# Reading a minibinder's interface with a DUF4468 domain

The starting design is a helical minibinder of 66 residues: SEYREELEEIREEIKAGPTDEEMEEIRDRIYELADDIFENVEDGRRAPRLLQRAGTLLAMLREAAQ

Its target is a DUF4468 domain-containing protein from Chitinophagaceae: MKTIRNSFLLILLMPIIASAQTKQKAEKEFVAELNSILKNSKEQHWKYTGVMTIDSAFAINKEGVLSVTVRYTDDASVVKTRMEAPVKNIKSVAYDLYLILEYKTDEVTVYESEVNSNELKQVDKTNYFHIGAPLKEGEKQQGKLQELLDKLLKYYTD

Structure prediction before any mutation:
Amino acid sequence: MKTIRNSFLLILLMPIIASAQTKQKAEKEFVAELNSILKNSKEQHWKYTGVMTIDSAFAINKEGVLSVTVRYTDDASVVKTRMEAPVKNIKSVAYDLYLILEYKTDEVTVYESEVNSNELKQVDKTNYFHIGAPLKEGEKQQGKLQELLDKLLKYYTD
Amino acid sequence: SEYREELEEIREEIKAGPTDEEMEEIRDRIYELADDIFENVEDGRRAPRLLQRAGTLLAMLREAAQ
């Protein structure tokens, strides 16, 4: 009786632990693909003078907020841009010119610095989260990112 | 700027509910504008902002087609 009861408790705990590990894996895979697109698209940017650099790669925080910070440089002038949006409300992945995470409502918060400043200030709210820079022939990446998103979103809804 | 004004005109055309043929023409116009921005805007901060607006218009056009 004790052995059967103890095995039953272990059986009940395993699905909860496995679900948390699976969510972490789905987040890691989604973020990895976003960062791959970020790197590949900046390498295709038509100005190959180091115009865009990555300050903070794509990451999802403990509250489920996706973020990225990049710098745009023109000669000695540097401006930082940061975007933040909740992962759970991403509607779809679109591709034309850019890969874009689309939202139903204006849930993407955009921050910019002044020229040569490190202080980020909110400048916009939008429903389009542009990933990196324009990307040629991004249909394959769109399809892959959409699949990873669909797998991830299952863990954000009850 | 002339680019910003044209992008705004295209935005209003998309909101007006274009036909399938008009959507194809608008899509071509957005891509031509993006190529022109790539060729002629050398400012490393301005060009990305203009191109992001063009990308947004393409996303809006796709949603309107659904």
């Amino acid at each position: 009786m004790k052995t059967i009861r103890n095995s039953f408790l272990l059986i009940l705990l395993m699905p909860i632990i496995a679900s948390a590990q699976t969510k972490q894996k789905a987040e890691k895979e989604f973020v990895a693909e976003l960062n791959s697109i970020l790197k590949n698209s900046k390498e295709q940017h038509w100005k190959y003078t180091g115009v865009m650099t990555i300050d903070s790669a794509f990451a999802i925080n403990k509250e489920g907020v996706l973020s990225v910070t990049v710098r745009y440089t023109d000669d000695a002038s540097v401006v930082k841009t940061r975007m933040e949006a909740p992962v759970k409300n991403i509607k779809s992945v679109a591709y034309d010119l850019y890969l874009i995470l689309e939202y139903k409502t204006d849930e993407v918060t955009v921050y910019e610095s002044e020229v040569n400043s490190n202080e980020l200030k909110q400048v916009d709210k939008t429903n389009y989260f542009h990933i990196g820079a324009p990307l040629k022939e991004g249909e394959k990446q769109q399809g892959k990112l959409q699949e990873l998103l669909d797998k991830l979103l299952k863990y954000y809804t009850d | 700027s002339e680019y910003r004004e044209e992008l705004e005109e295209i935005r209003e055309e998309i909101k007006a509910g274009p036909t399938d043929e008009e959507m194809e023409e608008i899509r071509d116009r957005i891509y031509e504008l993006a190529d022109d921005i790539f060729e002629n805007v050398e400012d490393g901060r301005r060009a990305p902002r203009l191109l992001q607006r063009a990308g947004t218009l393409l996303a809006m056009l796709r949603e309107a087609a659904q």

Every structure and binding outcome here comes from computation, and none has been measured.

The binder lays its third helix across the target's strands, meeting target Tyr72 and Val79 at one end and Tyr128 and His130 farther along. Helices 2 and 3 both reach a target loop carrying Asp96, Leu97 and Tyr98. Each variant is made from the working design, the best so far, and compared with it.

## Helix 3 and the end of helix 2

Q: If we swap in Gln52Glu+Thr56Ser, is the binder predicted to hold the target any differently?

A: Not really; the predicted hold is much the same, and the working design stays. Binder Glu52 keeps the backbone hydrogen bonds to target Tyr98 and His130. Binder Ser56, like threonine, has a hydroxyl to bond with His130, and still rests on target Tyr128.

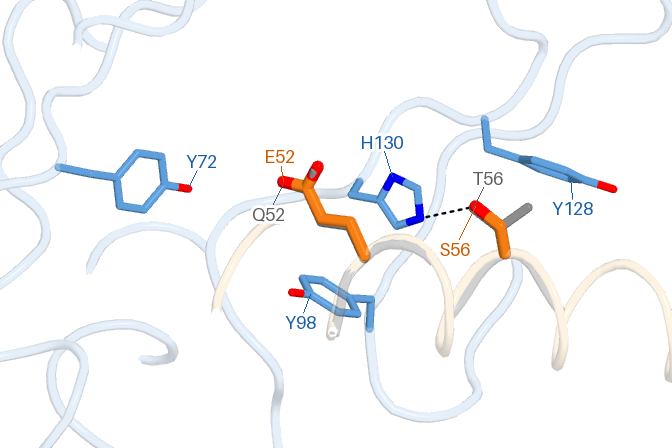
Gln52Glu+Thr56Ser beside target Tyr98, Tyr128 and His130, with old side chains gray, new ones orange and target residues blue. Dashes in these pictures mark polar contacts in a single prediction; the description keeps to bonds found in a majority of the models.

Q: Does Arg45Lys leave the predicted affinity intact?

A: No, predicted affinity drops sharply. Binder Arg45 lies on target Tyr72 and Val79, whereas lysine contacts target Asp74 instead. The charge is unchanged, so the likely loss is the packing that arginine's broad, flat tip provides.

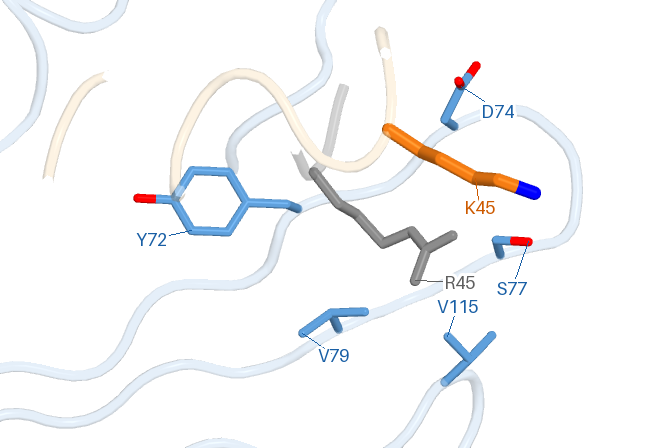
Arg45Lys near target Tyr72, Asp74 and Val79.

Q: Would Phe38Arg be expected to bind less well than the working design?

A: No, about as well in the prediction, and it is not kept. In helix 2, binder residue 38 trades packing on target Pro134 for contact with target His45, including a hydrogen bond to its backbone. Small gains and losses elsewhere may cancel.

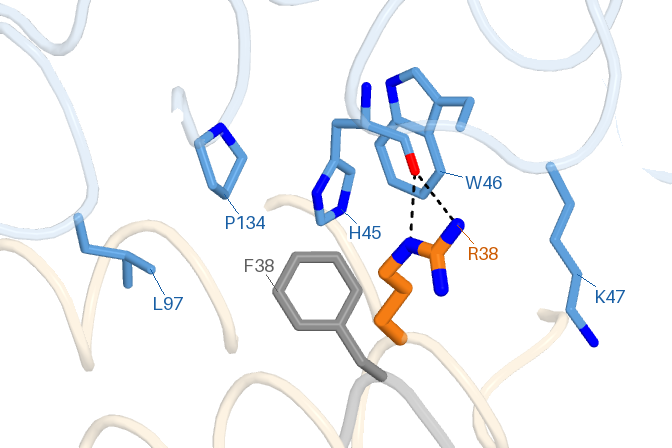
Phe38Arg with target His45, Lys47 and Pro134.

## Polar side chains along helix 3

Q: With Arg49Lys+Arg62Lys, does the modelled hold on the target change?

A: Yes, it is predicted to hold on better, and this becomes the working design. Binder Lys49 preserves the salt bridge to target Glu112. Binder Lys62 keeps the hydrogen bond to the backbone of target Tyr95 but loses the bridge to Asp96. These contacts do not explain the gain, and neither mutation can claim it alone.

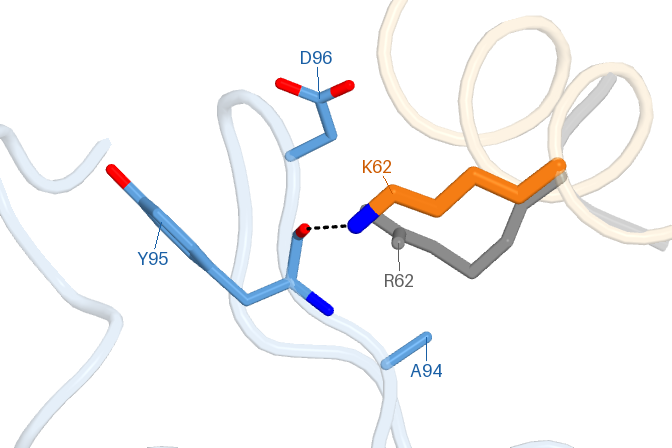
Arg62Lys beside target Tyr95 and Asp96.

Q: Is the computed affinity preserved with Thr56Ile?

A: No, computed affinity falls steeply, and no reliable bound arrangement emerges. Binder Thr56 packs on target Tyr128 and hydrogen-bonds to His130. Isoleucine is bulkier and has no hydroxyl, which may matter with the neighbouring residues as they stand.

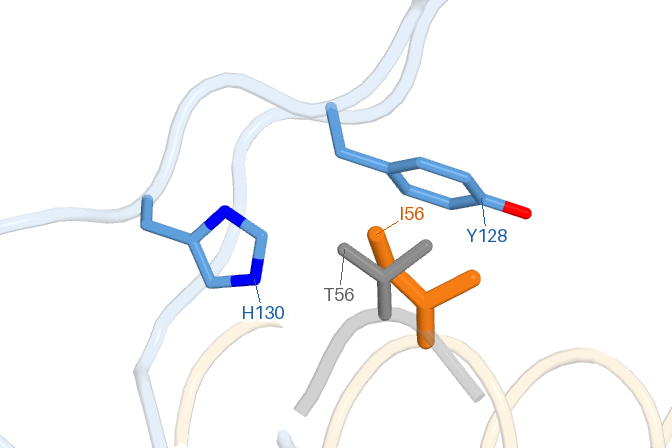
Thr56Ile with target Tyr128 and His130.

Q: Should we expect Phe38Lys+Ala47Tyr+Lys49His to bind less well?

A: Yes, far less well by prediction, and the binder sits differently. Binder residue 38, which in the working design leans on target Tyr48, loses steady contact, and binder Tyr47 finds none. Binder His49 touches target Tyr98 in place of the Glu112 salt bridge, plausibly because histidine is shorter and mostly uncharged. The blame cannot be divided.

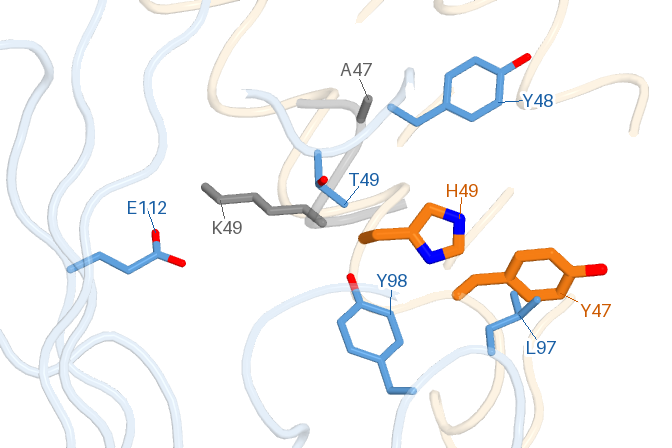
Lys49His+Ala47Tyr near target Tyr48, Tyr98 and Glu112.

## Around the turn between helices 2 and 3

Q: If we bring in Gly44Tyr+Lys62Leu, does the predicted hold differ?

A: Yes, the model has it losing much of its hold. Binder Gly44, at the start of helix 3, only grazes the target, while tyrosine presses on target Val51 and Asp74. Binder Leu62 cannot make lysine's hydrogen bond to the target Tyr95 backbone and has no steady partner. Either the added bulk or the lost bond could be responsible.

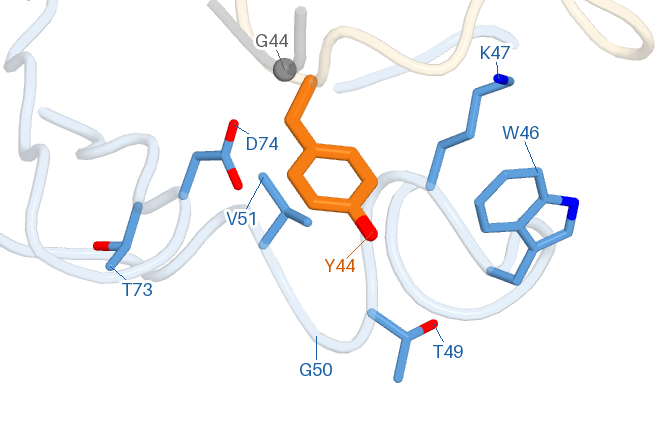
Gly44Tyr near target Val51 and Asp74.

Q: Does the predicted affinity survive Phe38Ile+Leu58Arg?

A: No, it is predicted to drop a long way. Binder residue 38 swaps packing on target Tyr48 for a backbone hydrogen bond to Lys47. Binder Arg58 gains a salt bridge to target Asp96 but gives up leucine's contact with Leu97, while binder Arg27 and Tyr31 lose contacts with that loop. The new charge may disturb an already occupied site.

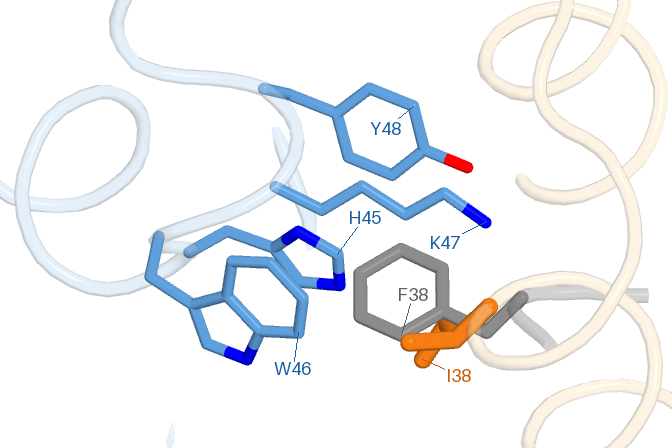
Phe38Ile with target Lys47 and Tyr48.

Q: Would Gly44Pro be modelled as a weaker binder?

A: No, it is predicted to bind about as well, so the working design is unchanged. Binder Pro44 settles against target Val51 and Asp74, while binder Arg45 loses a contact with target Ser77. Proline is often comfortable in a helix's first turn, which may be why it is tolerated.

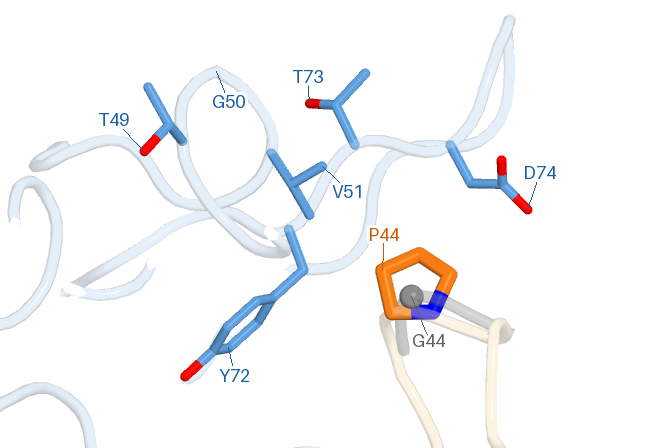
Gly44Pro beside target Val51, Tyr72 and Asp74.

## The face toward target Asp96, Leu97 and Tyr98

Q: Does Leu51Lys+Leu58Ser+Glu63Asp alter the predicted hold?

A: Yes, the predicted hold is far weaker, with no dependable placement. Binder Leu51 normally covers target Tyr48, Tyr98 and Pro134, and binder Leu58 covers Asp96 and Leu97. Making both polar probably removes much of the hydrophobic contact. Binder residue 63 stays acidic, so any repulsion from target Glu102 may remain.

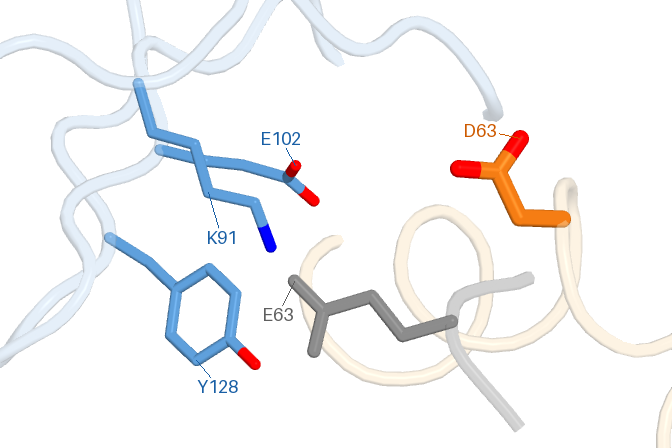
Glu63Asp near target Glu102 and Tyr128, with the variant laid onto the earlier design's pose.

Q: Does Leu58His leave the modelled affinity intact?

A: No, modelled affinity drops heavily, and the complex cannot be predicted with confidence. A flat, polar ring at binder position 58 seems a poor substitute for leucine against target Asp96 and Leu97.

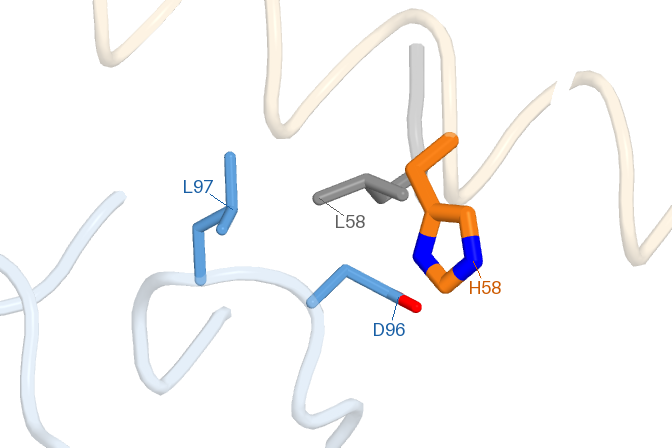
Leu58His with target Asp96 and Leu97.

Q: Would Leu58Ile be expected to bind less well?

A: Yes, much less well in the prediction. Binder Ile58 still touches target Asp96 and Leu97, and binder Lys62 even gains a salt bridge to Asp96, so the contacts offer no explanation. Isoleucine branches closer to the backbone and suits helices less, so shape may count as much as hydrophobicity.

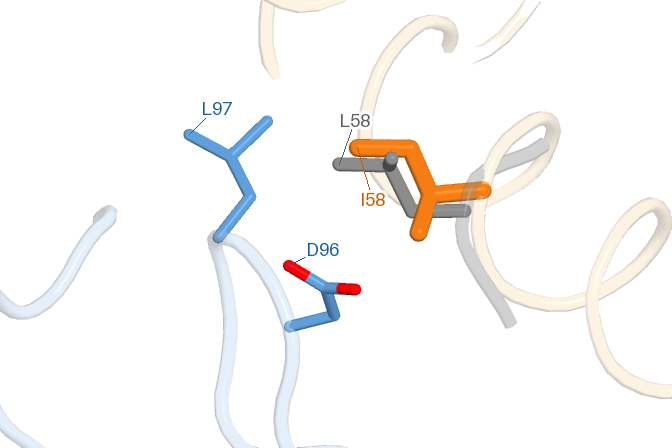
Leu58Ile beside target Asp96 and Leu97.

Q: If we swap in Ala34Gln+Gly55Pro+Leu58Met, does the computed hold change?

A: Yes, the computed hold largely gives way, leaving no trustworthy pose. Binder Ala34 skims target Leu97, and binder Gly55 lies just off the target's Asp96 to Tyr98 stretch, Ile100 and His130. Proline in mid-helix could kink the binder, though the larger glutamine and the replacement of Leu58 are also suspects.

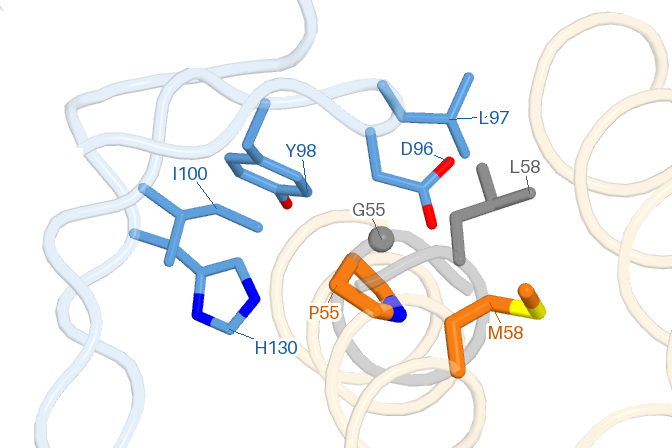
Gly55Pro+Leu58Met near target Asp96, Leu97, Tyr98 and His130.

Q: Is predicted affinity maintained with Ala34Val+Asp35Tyr+Leu58Tyr?

A: No, it is predicted to plunge, and the binder's placement is uncertain. Binder Asp35 has no regular target partner to lose, but binder residues 34 and 58 both face target Leu97. Enlarging them together may crowd it.

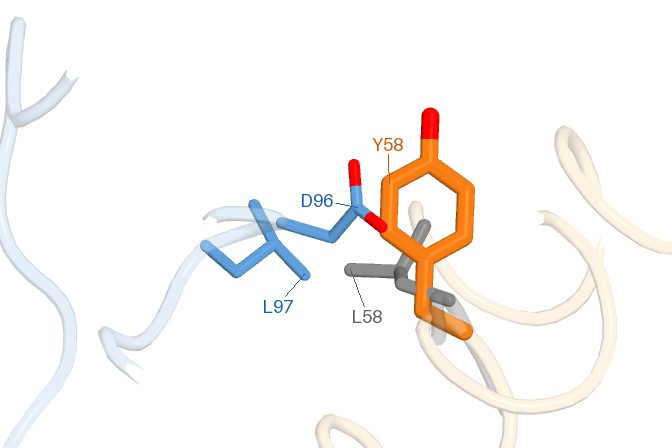
Leu58Tyr with target Asp96 and Leu97.

Q: Is Gly55Asn predicted to bind less well than the working design?

A: Yes, the prediction is far poorer. Where glycine hardly makes contact, binder Asn55 packs on target Tyr98 and hydrogen-bonds to His130 and the Asp96 backbone. Meanwhile binder Arg27 loses its bridge to Asp96, and binder Tyr31 its bond to the target Leu97 backbone. Asparagine may be too large for this gap, despite its new bonds.

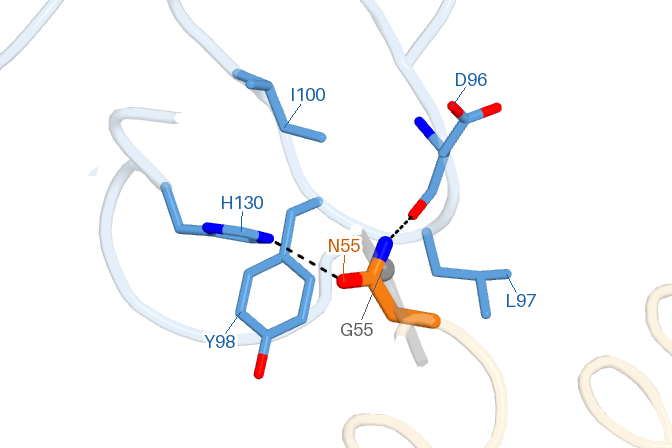
Gly55Asn among target Asp96, Tyr98 and His130.

## Helix 3 across the target's aromatic residues

Q: With Gln52Arg, would we predict a different hold on the target?

A: Yes, a better predicted hold, and it becomes the working design. Binder Arg52 retains glutamine's packing on target Tyr98 and His130, makes backbone hydrogen bonds with both, and adds a hydrogen bond to target Tyr72. Its greater reach probably ties these aromatic patches together.

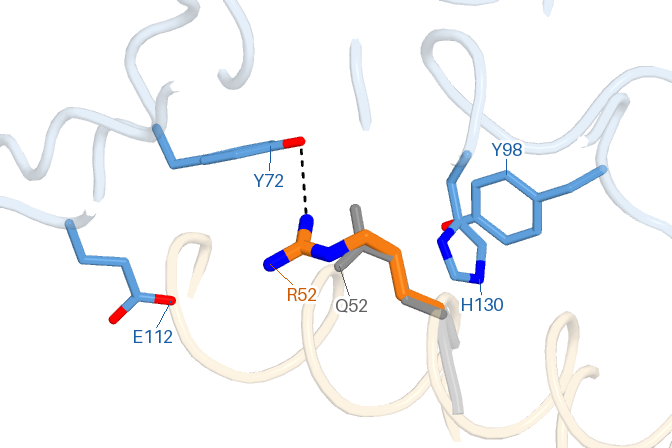
Gln52Arg with target Tyr72, Tyr98 and His130.

Q: Does Gly44Pro+Arg45His+Pro48Ala leave the computed affinity intact?

A: No, computed affinity actually rises, and all three mutations carry forward. Binder Pro44 exchanges a backbone hydrogen bond to target Asp74 for packing on Val51, Tyr72 and Asp74. Binder His45 keeps arginine's packing on target Tyr72 and Val79, the contacts lysine lost, and hydrogen-bonds to Glu112. Binder Ala48 still meets Tyr72 and may steady the helix. Gly44Pro alone was neutral earlier, and the credit belongs to the combination.

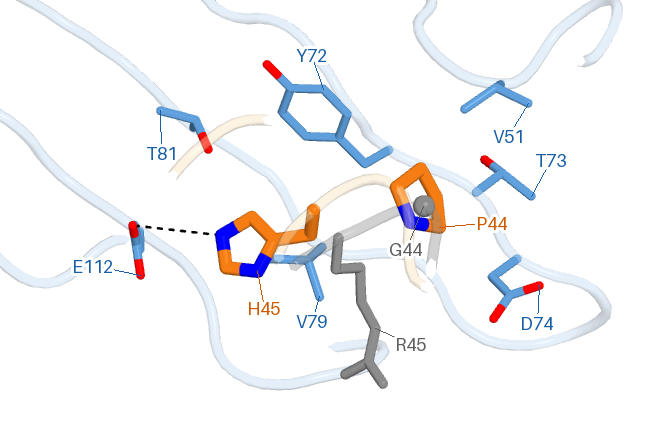
Arg45His+Gly44Pro near target Val51, Tyr72, Val79 and Glu112.

Q: Would Gly55Ser+Thr56Ile be expected to bind less well?

A: No, about as well by prediction, and it is not adopted. Binder Ser55 hydrogen-bonds to target His130 and the Asp96 backbone, while binder Ile56 packs on target Tyr128 and His130. Serine may supply the bond that threonine gives up, though the working design has also changed since Thr56Ile was tried alone. Binder Arg27 loses its Asp96 bridge here too, so that loss alone is unlikely to explain Gly55Asn.

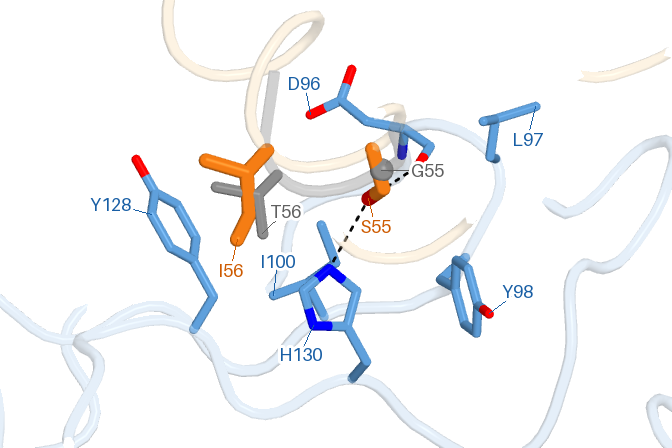
Gly55Ser+Thr56Ile beside target Asp96, Tyr128 and His130.

Q: If we swap in Pro44Trp+Ala59Lys, does the modelled hold differ?

A: Yes, it is predicted to hold far more weakly. Binder Trp44 leaves target Val51 and Asp74 for a patch including target His45, Tyr48 and Met52. Binder Lys59 stays on target Tyr128 and adds a salt bridge to Glu102, but binder Arg27 and Tyr31 lose bonds to the target's Asp96 loop. The bulkier pair may shift the binder's seating.

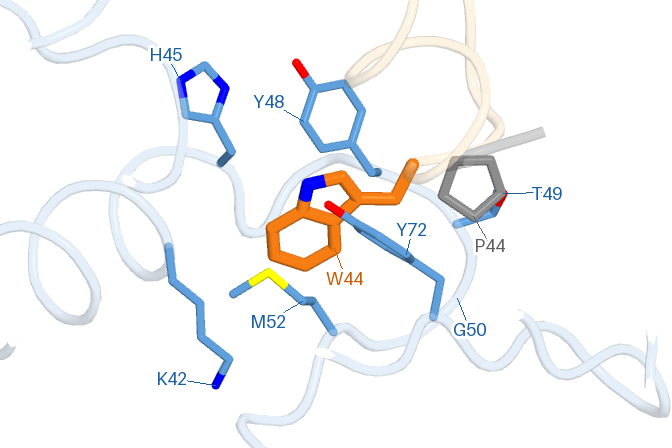
Pro44Trp near target His45, Tyr48, Met52 and Tyr72.

## What this target wants

The best design carries Gly44Pro+Arg45His+Pro48Ala+Arg49Lys+Gln52Arg+Arg62Lys. It is predicted to bind far better than the start, with a confidently modelled interface.

Its sequence is: SEYREELEEIREEIKAGPTDEEMEEIRDRIYELADDIFENVEDPHRAAKLLRRAGTLLAMLKEAAQ

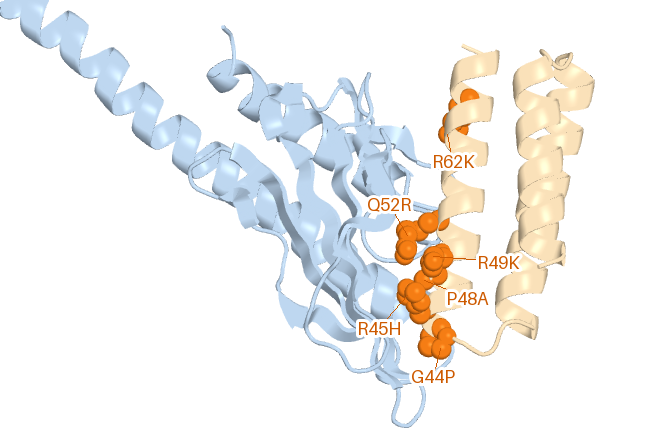
The final complex, with the target pale blue, the binder pale orange and side chains that differ from the start as orange spheres.

The predictions favor a helix lying close against the target's aromatic residues. At binder position 45 they favor a flat side chain, histidine or arginine, over target Tyr72 and Val79, with compact neighbours at 44 and 48. Arginine at binder 52 reaches target Tyr72 while packing on Tyr98 and His130. Lysines at binder 49 and 62 suit target Glu112 and the Tyr95 backbone.

They also favor leucine at binder 58, against target Asp96 and Leu97; every variant replacing it fares far worse. Binder Leu51, Arg27 and Tyr31 complete the grip on that loop, though none is tested alone. Binder 55 appears to need glycine or serine, with a hydroxyl at 55 or 56 for target His130.

The predictions argue against lysine at binder 45 and asparagine at 55, and, less directly, against large aromatics at 44 and proline in the middle of helix 3. On this surface, an extra hydrogen bond or salt bridge seems to count for little unless the side chain also fits.